A nanobody against shikimate kinase from Gemmatimonadota

The nanobody covers a patch of Gemmatimonadota shikimate kinase where a short beta strand lies beside the C-terminal helix, bordered by neighboring strands and loops. This surface offers hydrophobic side chains, accessible backbone groups and some charged residues. All structures and outcomes described here are computed predictions, not measurements.

Target sequence: MKKANGTGPYPTSDQAGRGSEAAPSPEPRIQRVLLVGFMGSGKTSVGSALANRLAWAFRDFDEEISFRAGLPIKEIFHQRGEGYFRDLEKLVGEELLLEEQVVLGSGGGWPVAEGRMQNLPPRTLSVWLKVSPGEAVRRAGREGETRPLLAGPDPEKLASDLLEQRVSFYSLAHVSLDTEGAEPERLAEQIEELMKATGRA

Starting nanobody: QVQLVESGGGLVQAGGSLRLSCAASGSIFGLIQMGWYRQAPGKQRELVAAITIVGITDYADSVKGRFTISRDNAKNTVYLQMNSLKPGDTAVYYCNLRRYVDIEAPAYWGQGTQVTVSS

In silico complex, binder last:
Amino acid sequence: MKKANGTGPYPTSDQAGRGSEAAPSPEPRIQRVLLVGFMGSGKTSVGSALANRLAWAFRDFDEEISFRAGLPIKEIFHQRGEGYFRDLEKLVGEELLLEEQVVLGSGGGWPVAEGRMQNLPPRTLSVWLKVSPGEAVRRAGREGETRPLLAGPDPEKLASDLLEQRVSFYSLAHVSLDTEGAEPERLAEQIEELMKATGRA
Amino acid sequence: QVQLVESGGGLVQAGGSLRLSCAASGSIFGLIQMGWYRQAPGKQRELVAAITIVGITDYADSVKGRFTISRDNAKNTVYLQMNSLKPGDTAVYYCNLRRYVDIEAPAYWGQGTQVTVSS
């Protein structure tokens, strides 16, 4: 039913919906970009570059989780347990996905839950930033960052196994981009081009 | 609602070439990416190549330099030119289409076309 004056015709779907199995009106402007991907995929650097290009905020799920808990992610797991982390992760994700004019970087595990990638809010473009296990390990080493997953005797094998478990969830993103051999600024430019091509004003 | 019609598979000797095509029709508003995945018996489906509506391509490492993906915008068709084929390229190849829409799942799949590379 339309607005209060008796029937504003906001096609709630429908109308426009008809013949249009192809949307009834131009697609709404994208108001949110969600970057997903494995560790070392560049979510922060690409996300920051994209946010700067758009004059939008950049928000990282793990940074917000850490801020709310008052602890680094590793210490949250150690001191409060995985269940606590997953509960906070769910809450943070739900809150940040309500923001507009924002580029979001999810933690590598956030997409790995039934329903999350399938039920993103309207006007959200999801982008899988792809990286190979070997490159992910190399990038982590170059940045001086050691993840627990890379601490084993064969970090590339560990990364490969973990990525294989997760790829089906990442692949639910609207689009995937290869990050190897491309600078973050170039990837951000490419995402902006996609936004213009699909999220009409 | 989305229909993907694949063609071009078959049997070819190692070193040979094939060209796959996939024509999309139906509810394709919001099309953002098309591509090809493949699945060999007993293995998981893996990306081969993808191309976005603005021409950005993505290739599996195992096919770089041998396979080329391209689009014909007027026909909503994507092509995969496969050169220097190896027995390890034997698989069912599935066309994949992704749409950006708020209501429906973003990805659609074709029925698959068999590619067999004999040694």
């Amino acid at each position: 039913m339309k607005k209060a004056n008796g029937t504003g015709p906001y096609p709630t779907s429908d109308q426009a919906g008809r013949g249009s199995e192809a949307a009834p009106s131009p697609e709404p402007r994208i108001q949110r970009v969600l970057l997903v991907g494995f560790m070392g995929s560049g979510k922060t650097s690409v996300g920051s570059a994209l946010a700067n290009r758009l004059a939008w905020a950049f928000r990282d799920f793990d940074e917000e989780i850490s801020f709310r808990a008052g602890l680094p992610i590793k210490e949250i797991f150690h001191q409060r347990g995985e269940g606590y982390f997953r509960d906070l992760e769910k809450l943070v994700g739900e809150e940040l996905l309500l923001e507009e004019q924002v580029v979001l970087g999810s933690g590598g595990g956030w997409p790995v839950a039934e329903g999350r990638m399938q039920n993103l809010p309207p006007r959200t473009l999801s982008v899988w930033l792809k990286v190979s296990p070997g490159e992910a390990v190399r990038r982590a080493g170059r940045e001086g960052e050691t993840r627990p997953l890379l601490a084993g005797p064969d970090p590339e094998k560990l990364a490969s196994d973990l990525l294989e478990q997760r790829v089906s969830f990442y692949s639910l993103a609207h689009v995937s981009l290869d990050t190897e051999g491309a600078e973050p600024e170039r990837l951000a430019e490419q995402i902006e081009e996609l936004m213009k091509a699909t999220g009409r004003a | 609602q989305v229909q993907l019609v694949e063609s071009g598979g078959g049997l070819v000797q190692a070193g040979g070439s094939l060209r796959l095509s996939c024509a999309a029709s139906g509810s394709i508003f919001g099309l953002i990416q098309m591509g090809w995945y493949r699945q060999a018996p007993g293995k998981q489906r893996e990306l081969v190549a993808a191309i976005t509506i603005v021409g950005i391509t993505d290739y599996a490492d195992s096919v770089k330099g041998r396979f080329t993906i391209s689009r014909d915008n007027a026909k909503n068709t994507v092509y995969l030119q496969m050169n220097s084929l190896k027995p390890g390229d034997t698989a069912v190849y599935y066309c994949n289409l992704r749409r950006y829409v708020d209501i429906e799942a973003p990805a659609y799949w074709g029925q698959g076309t068999q590619v067999t590379v004999s040694s």

Numbering is sequential along each chain and follows no antibody scheme. At the start, the binder's CDR1 lies against target V175, S176 and T198. CDR2 follows the helix at target Q190, L194 and A197, while CDR3 reaches target I30, the stretch from P122 to L125, and the region around H174.

Design 1. The replacement is Y100W in CDR3. The tyrosine rests against target I30, T124, L125, H174 and T198 and hydrogen bonds to the T124 backbone. Per the model, Y100W probably lowers affinity for the target sharply. The variant cannot be placed on the target with confidence, perhaps because the larger indole does not fit the space that the phenol occupies. The starting design is kept.

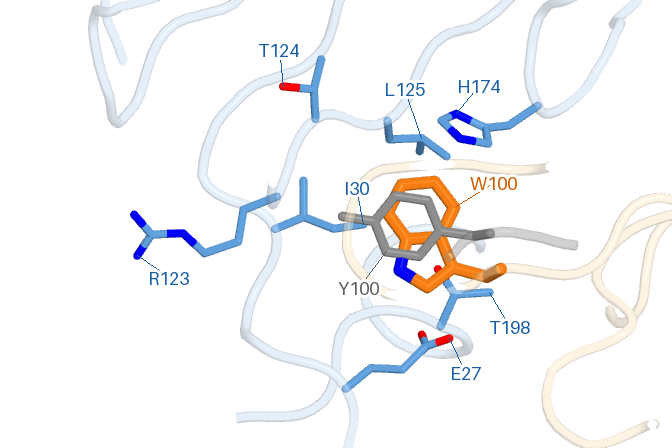
Y100W laid onto the earlier pose, with the old side chain in gray, the new one in orange, and target residues including I30, T124, L125 and H174 in blue. Dashes in these pictures mark polar contacts in a single prediction; the description keeps to bonds found in a majority of the models.

Design 2. The replacement is D58N in CDR2. The aspartate forms a salt bridge with target K130 and sits near the like charge of target D178. Relative to the best design so far, D58N strengthens the predicted association. The asparagine hydrogen bonds to target K130 and to both the side chain and backbone of target S176. Elsewhere, binder F29, I32 and L47 gain contact with target A201, H174 and K130, respectively. A neutral amide likely removes the repulsion from D178 while supplying a hydrogen bond donor that aspartate lacks. D58N is carried forward.

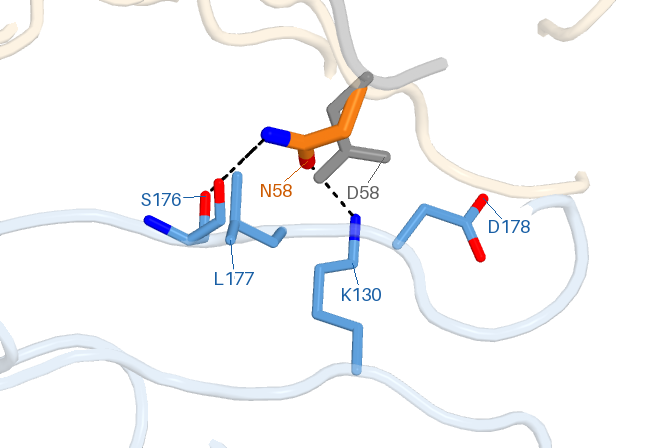
D58N beside target K130, S176, L177 and D178.

Design 3. The replacement is A105I in CDR3, where alanine only grazes target M117, Q118, L172 and H174. With A105I engineered into it, the binder is expected to be a looser partner. The isoleucine finds no lasting contact, binder F29 leaves target A201, and binder R98 loses its packing and backbone hydrogen bond with target L172. The bulky, branched side chain may disturb the loop without adding anything to the interface. A105 stays.

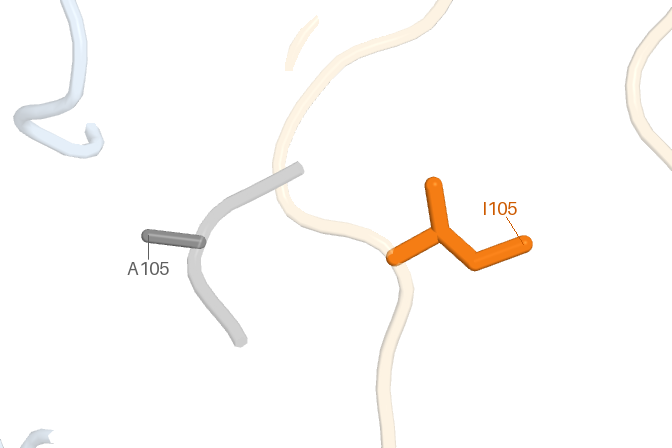
A105I with the old binder laid onto the new pose and no target residue near enough to draw.

Design 4. The replacement is Y100M. In the best design so far, this tyrosine touches target I30, R123, T124, L125, H174 and T198 and still bonds to the T124 backbone. The computed change in binding is a decrease. Methionine keeps I30, L125 and H174 but gives up the other contacts, including the hydrogen bond, and binder R98 loses its bond to the target L172 backbone. A flexible hydrophobic chain seems to fill only part of the space that tyrosine covers. Y100 stays.

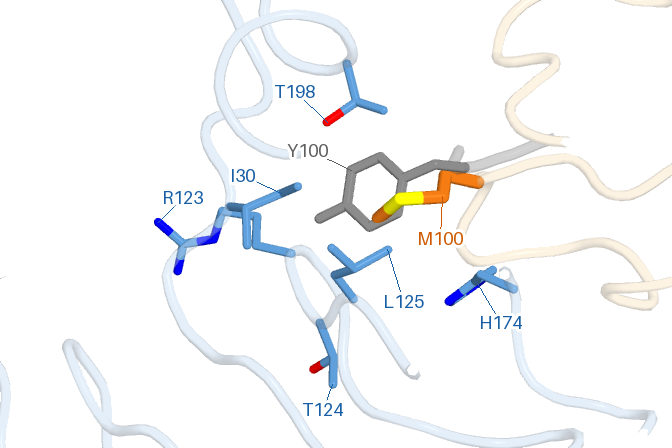
Y100M among target I30, R123, T124, L125, H174 and T198.

Design 5. The replacement is Y100K, exchanging the same ring, set among target I30, L125 and H174, for a long, positively charged chain. Predicted affinity for the Y100K variant goes down steeply. No reliable binding arrangement emerges. A plausible reason is that lysine sacrifices the ring's packing and brings a charge into partly hydrophobic surroundings, where shedding water is costly. The replacement is dropped.

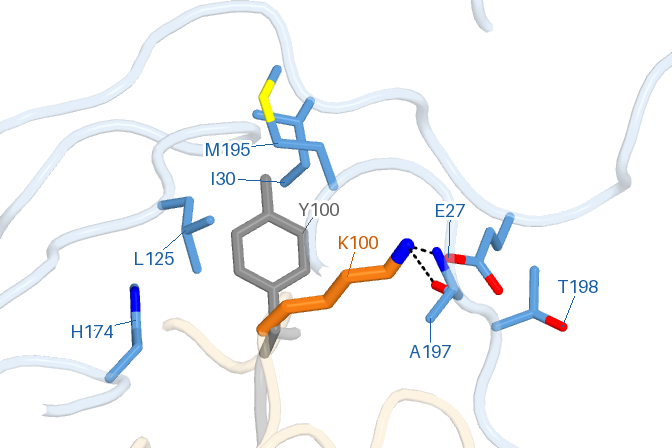
Y100K with nearby target residues including E27, I30, L125, H174 and T198.

Design 6. The replacement is A50G in CDR2, removing a methyl group that lightly brushes target S176. Its modelled effect on binding is strongly unfavorable. Glycine makes no persistent contact with the target, but so small a contact change does not explain the result. The methyl may support neighboring binder side chains, or glycine may leave the backbone too flexible. A50 stays.

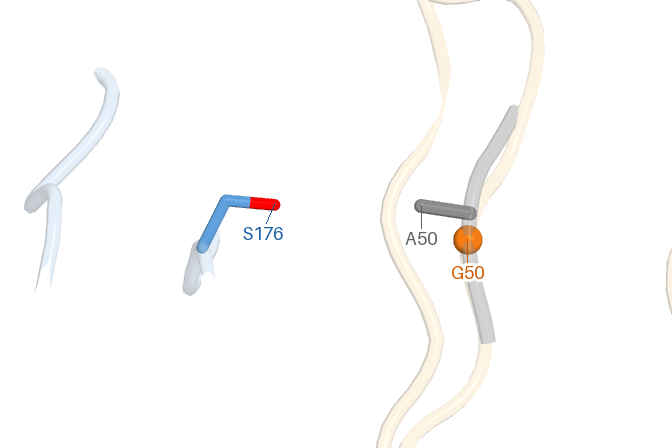
A50G next to target S176.

Design 7. The replacement is Y100H, putting a smaller aromatic ring where tyrosine spans target I30, R123 to L125, H174 and T198. Per the model, Y100H probably lowers affinity by a large margin. Histidine keeps the T124 backbone bond and most of the packing, though not with T198. Binder I32 also loses target H174, and binder R98 no longer leans on target L172. These changes do not fully explain the size of the loss. Since methionine fares less badly without the hydrogen bond, hydrophobic fit may matter more here than that bond does. Y100 stays.

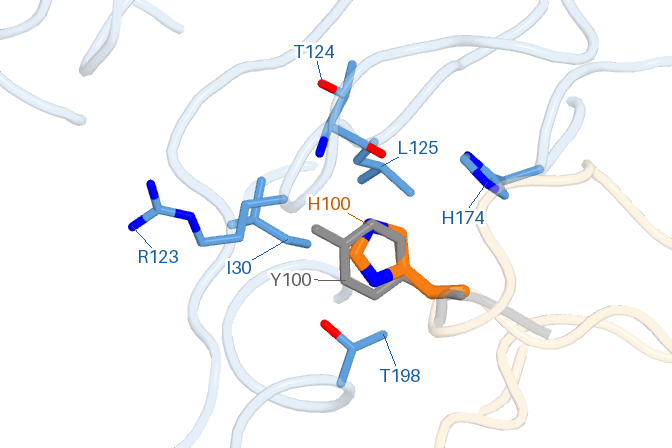
Y100H surrounded by target I30, R123, T124, L125, H174 and T198.

Design 8. The replacement is I103Y in CDR3, where isoleucine makes only glancing contact with target Q118, N119 and L120. Relative to the best design so far, I103Y strengthens the modelled association. The tyrosine settles against target P122, as does binder D102, and binder P106 meets target H174. In exchange, binder I32 loses H174, and binder R98 loses its packing and hydrogen bond with target L172. Aromatic rings often pair well with proline, so the new ring probably gives CDR3 a firmer hold on this target loop. I103Y is carried forward alongside D58N.

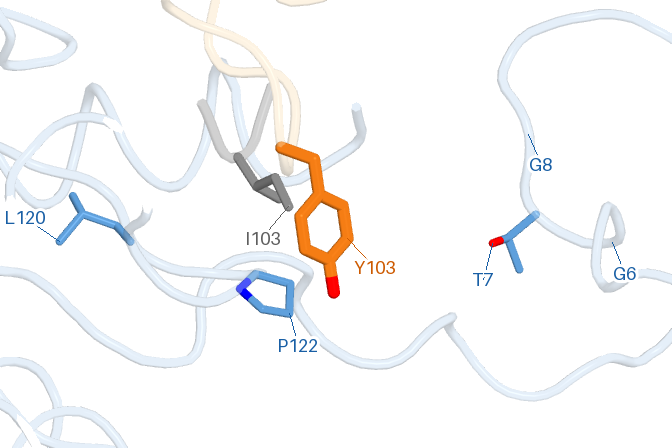
I103Y near target G6, T7, G8, L120 and P122.

Design 9. The replacement is R99F in CDR3. The arginine just skims target H174. If R99F is built into this binder, the target is predicted to find it a much looser partner. Phenylalanine also scarcely reaches H174, but the binder shifts on the target, and binder A105 takes over from P106 against H174. The local contacts offer little explanation, and the effect may act through the shape of CDR3. R99 stays.

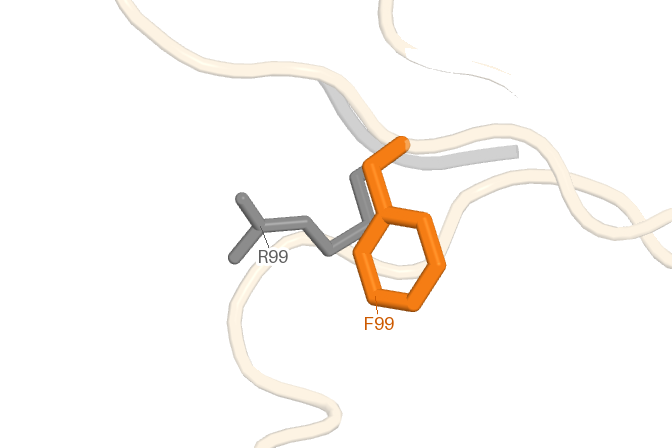
R99F, with no target residue close enough to be shown.

Design 10. The replacement is Q33N in CDR1. The glutamine lies against target V175 and hydrogen bonds to the backbone and side chain of target S176. The computed change in binding is a large decrease. The model finds no dependable placement for the variant. Asparagine has the same amide on a chain one carbon shorter, which suggests that reach and geometry are essential for bonding to this strand. Q33 stays.

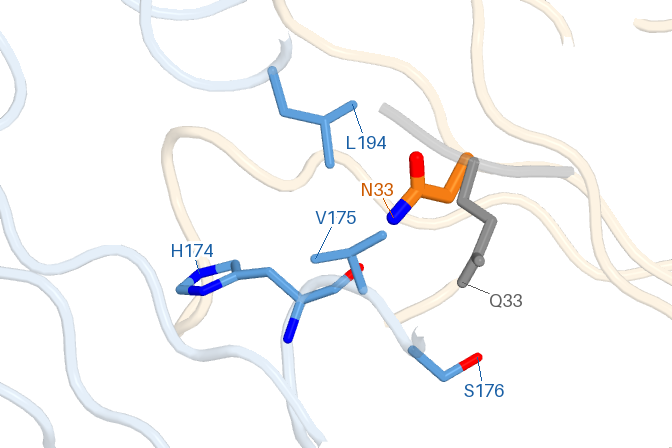
Q33N laid onto the earlier pose, with target H174, V175, S176 and L194.

Design 11. The replacement is I32S in CDR1, where isoleucine nestles against target V175 on the strand and T198 on the helix. Predicted affinity for the I32S variant falls sharply. Its position on the target becomes uncertain. Small, polar serine probably cannot supply the hydrophobic packing that bridges strand and helix. I32 stays.

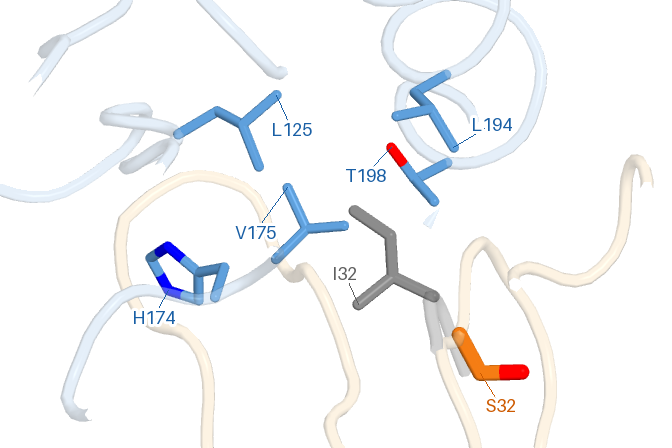
I32S laid onto the earlier pose, with target L125, H174, V175, L194 and T198.

Design 12. The replacement is I32Y, placing an aromatic ring at that same contact with target V175 and T198. Its modelled effect on binding is strongly unfavorable. Again no trustworthy pose results. Taken with the serine result, this suggests a snug site suited to a medium-sized aliphatic side chain, with tyrosine too long or too rigid to fit. The replacement is dropped.

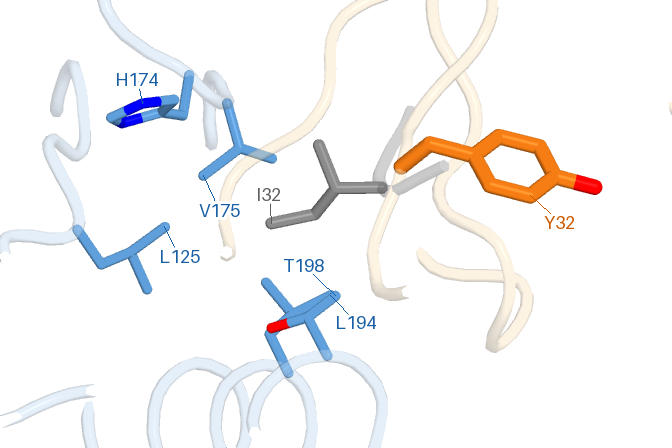
I32Y overlaid on the earlier pose, beside target L125, H174, V175, L194 and T198.

Design 13. The replacement is F29A in CDR1. The phenylalanine rests on A201, the target's last residue. Per the model, F29A probably leaves affinity about where it is. Alanine holds no stable contact with the target, so the ring's touch on the chain end appears to contribute little. The best design so far keeps F29.

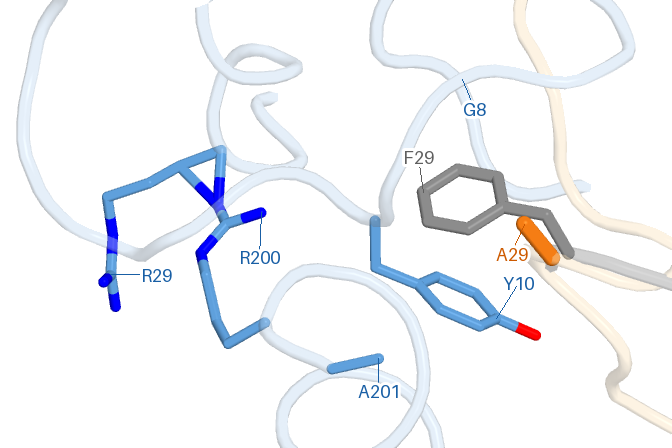
F29A with target G8, Y10, R29, R200 and A201.

Design 14. The replacement is I56T in CDR2, where isoleucine leans on target Q190. Relative to the best design so far, I56T leaves the predicted association essentially unchanged. Threonine keeps Q190 and also touches target L177. Both side chains branch at the beta carbon, and that shared shape may matter more here than hydrophobicity. With no clear gain, I56 stays.

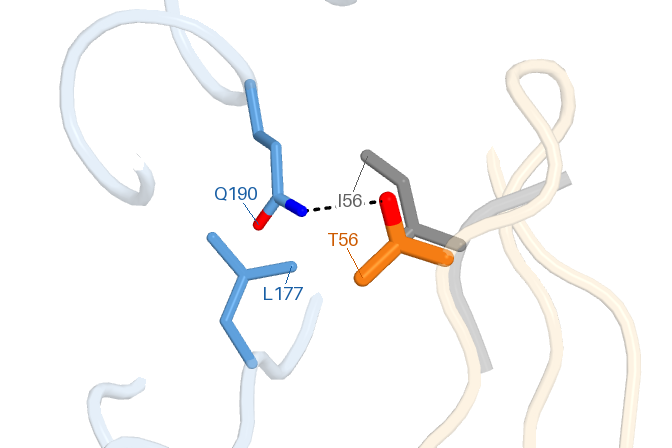
I56T beside target L177 and Q190.

Design 15. The replacement is F29Y, adding a hydroxyl to the CDR1 ring that touches target A201. With F29Y engineered into it, the binder is expected to be a far looser partner. The model cannot settle on how the variant sits. Because alanine is tolerated here, losing the A201 contact is unlikely to be the cause. The hydroxyl may instead clash or be buried without a partner, possibly within the binder itself, but the contacts leave this unresolved. F29 stays.

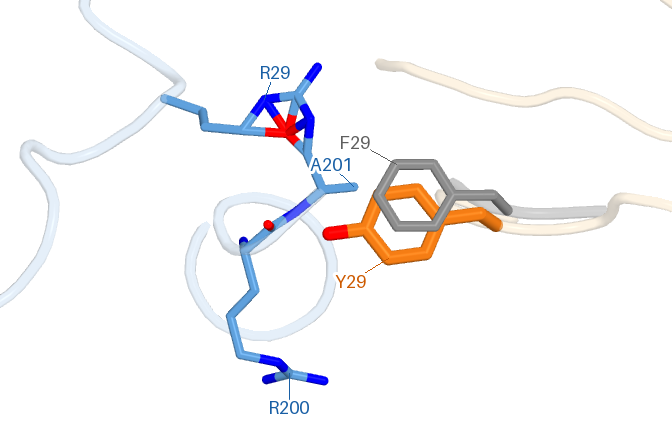
F29Y laid onto the earlier pose, with target R29, R200 and A201.

The best design overall carries D58N and I103Y. It is predicted to bind far better than the starting nanobody, and its interface is modelled with confidence.

Final nanobody: QVQLVESGGGLVQAGGSLRLSCAASGSIFGLIQMGWYRQAPGKQRELVAAITIVGITNYADSVKGRFTISRDNAKNTVYLQMNSLKPGDTAVYYCNLRRYVDYEAPAYWGQGTQVTVSS

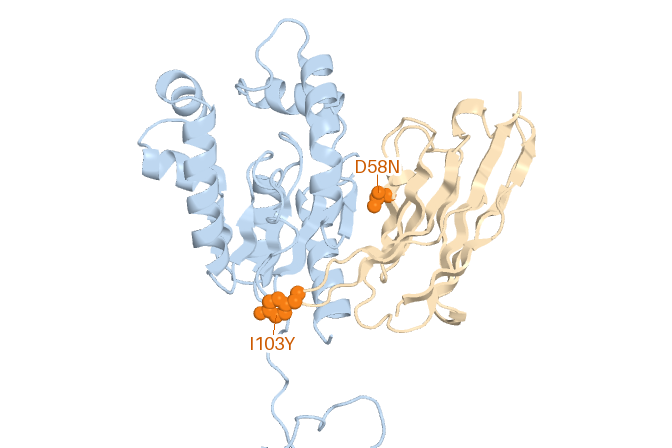
The whole final complex, with the target in pale blue, the binder in pale orange, and the side chains changed by D58N and I103Y as orange spheres.

The predictions favor a binder that hydrogen bonds to the target strand around S176 and packs closely beside it. On the binder, that means the reach of glutamine at 33, a neutral amide at 58 near target K130 and D178, and aliphatic isoleucine at 32 against target V175 and T198. In CDR3 they favor tyrosine at 100, against target I30, L125 and H174, and tyrosine at 103, against target P122. Other modelled contacts are untested by replacement: binder T52, I53 and V54 cover the C-terminal helix, K64 pairs with target D178, and binder R98 and D102 bond to the target backbone.

The predictions argue against a negative charge at binder position 58, a shorter amide at 33, a small polar or large aromatic residue at 32, and tryptophan, methionine, lysine or histidine at 100. Threonine at 56 and alanine at 29 are tolerated without benefit. Sparse contact does not make a position free to change, since A50G, R99F, A105I and F29Y all weaken predicted binding from sites that have little hold on the target.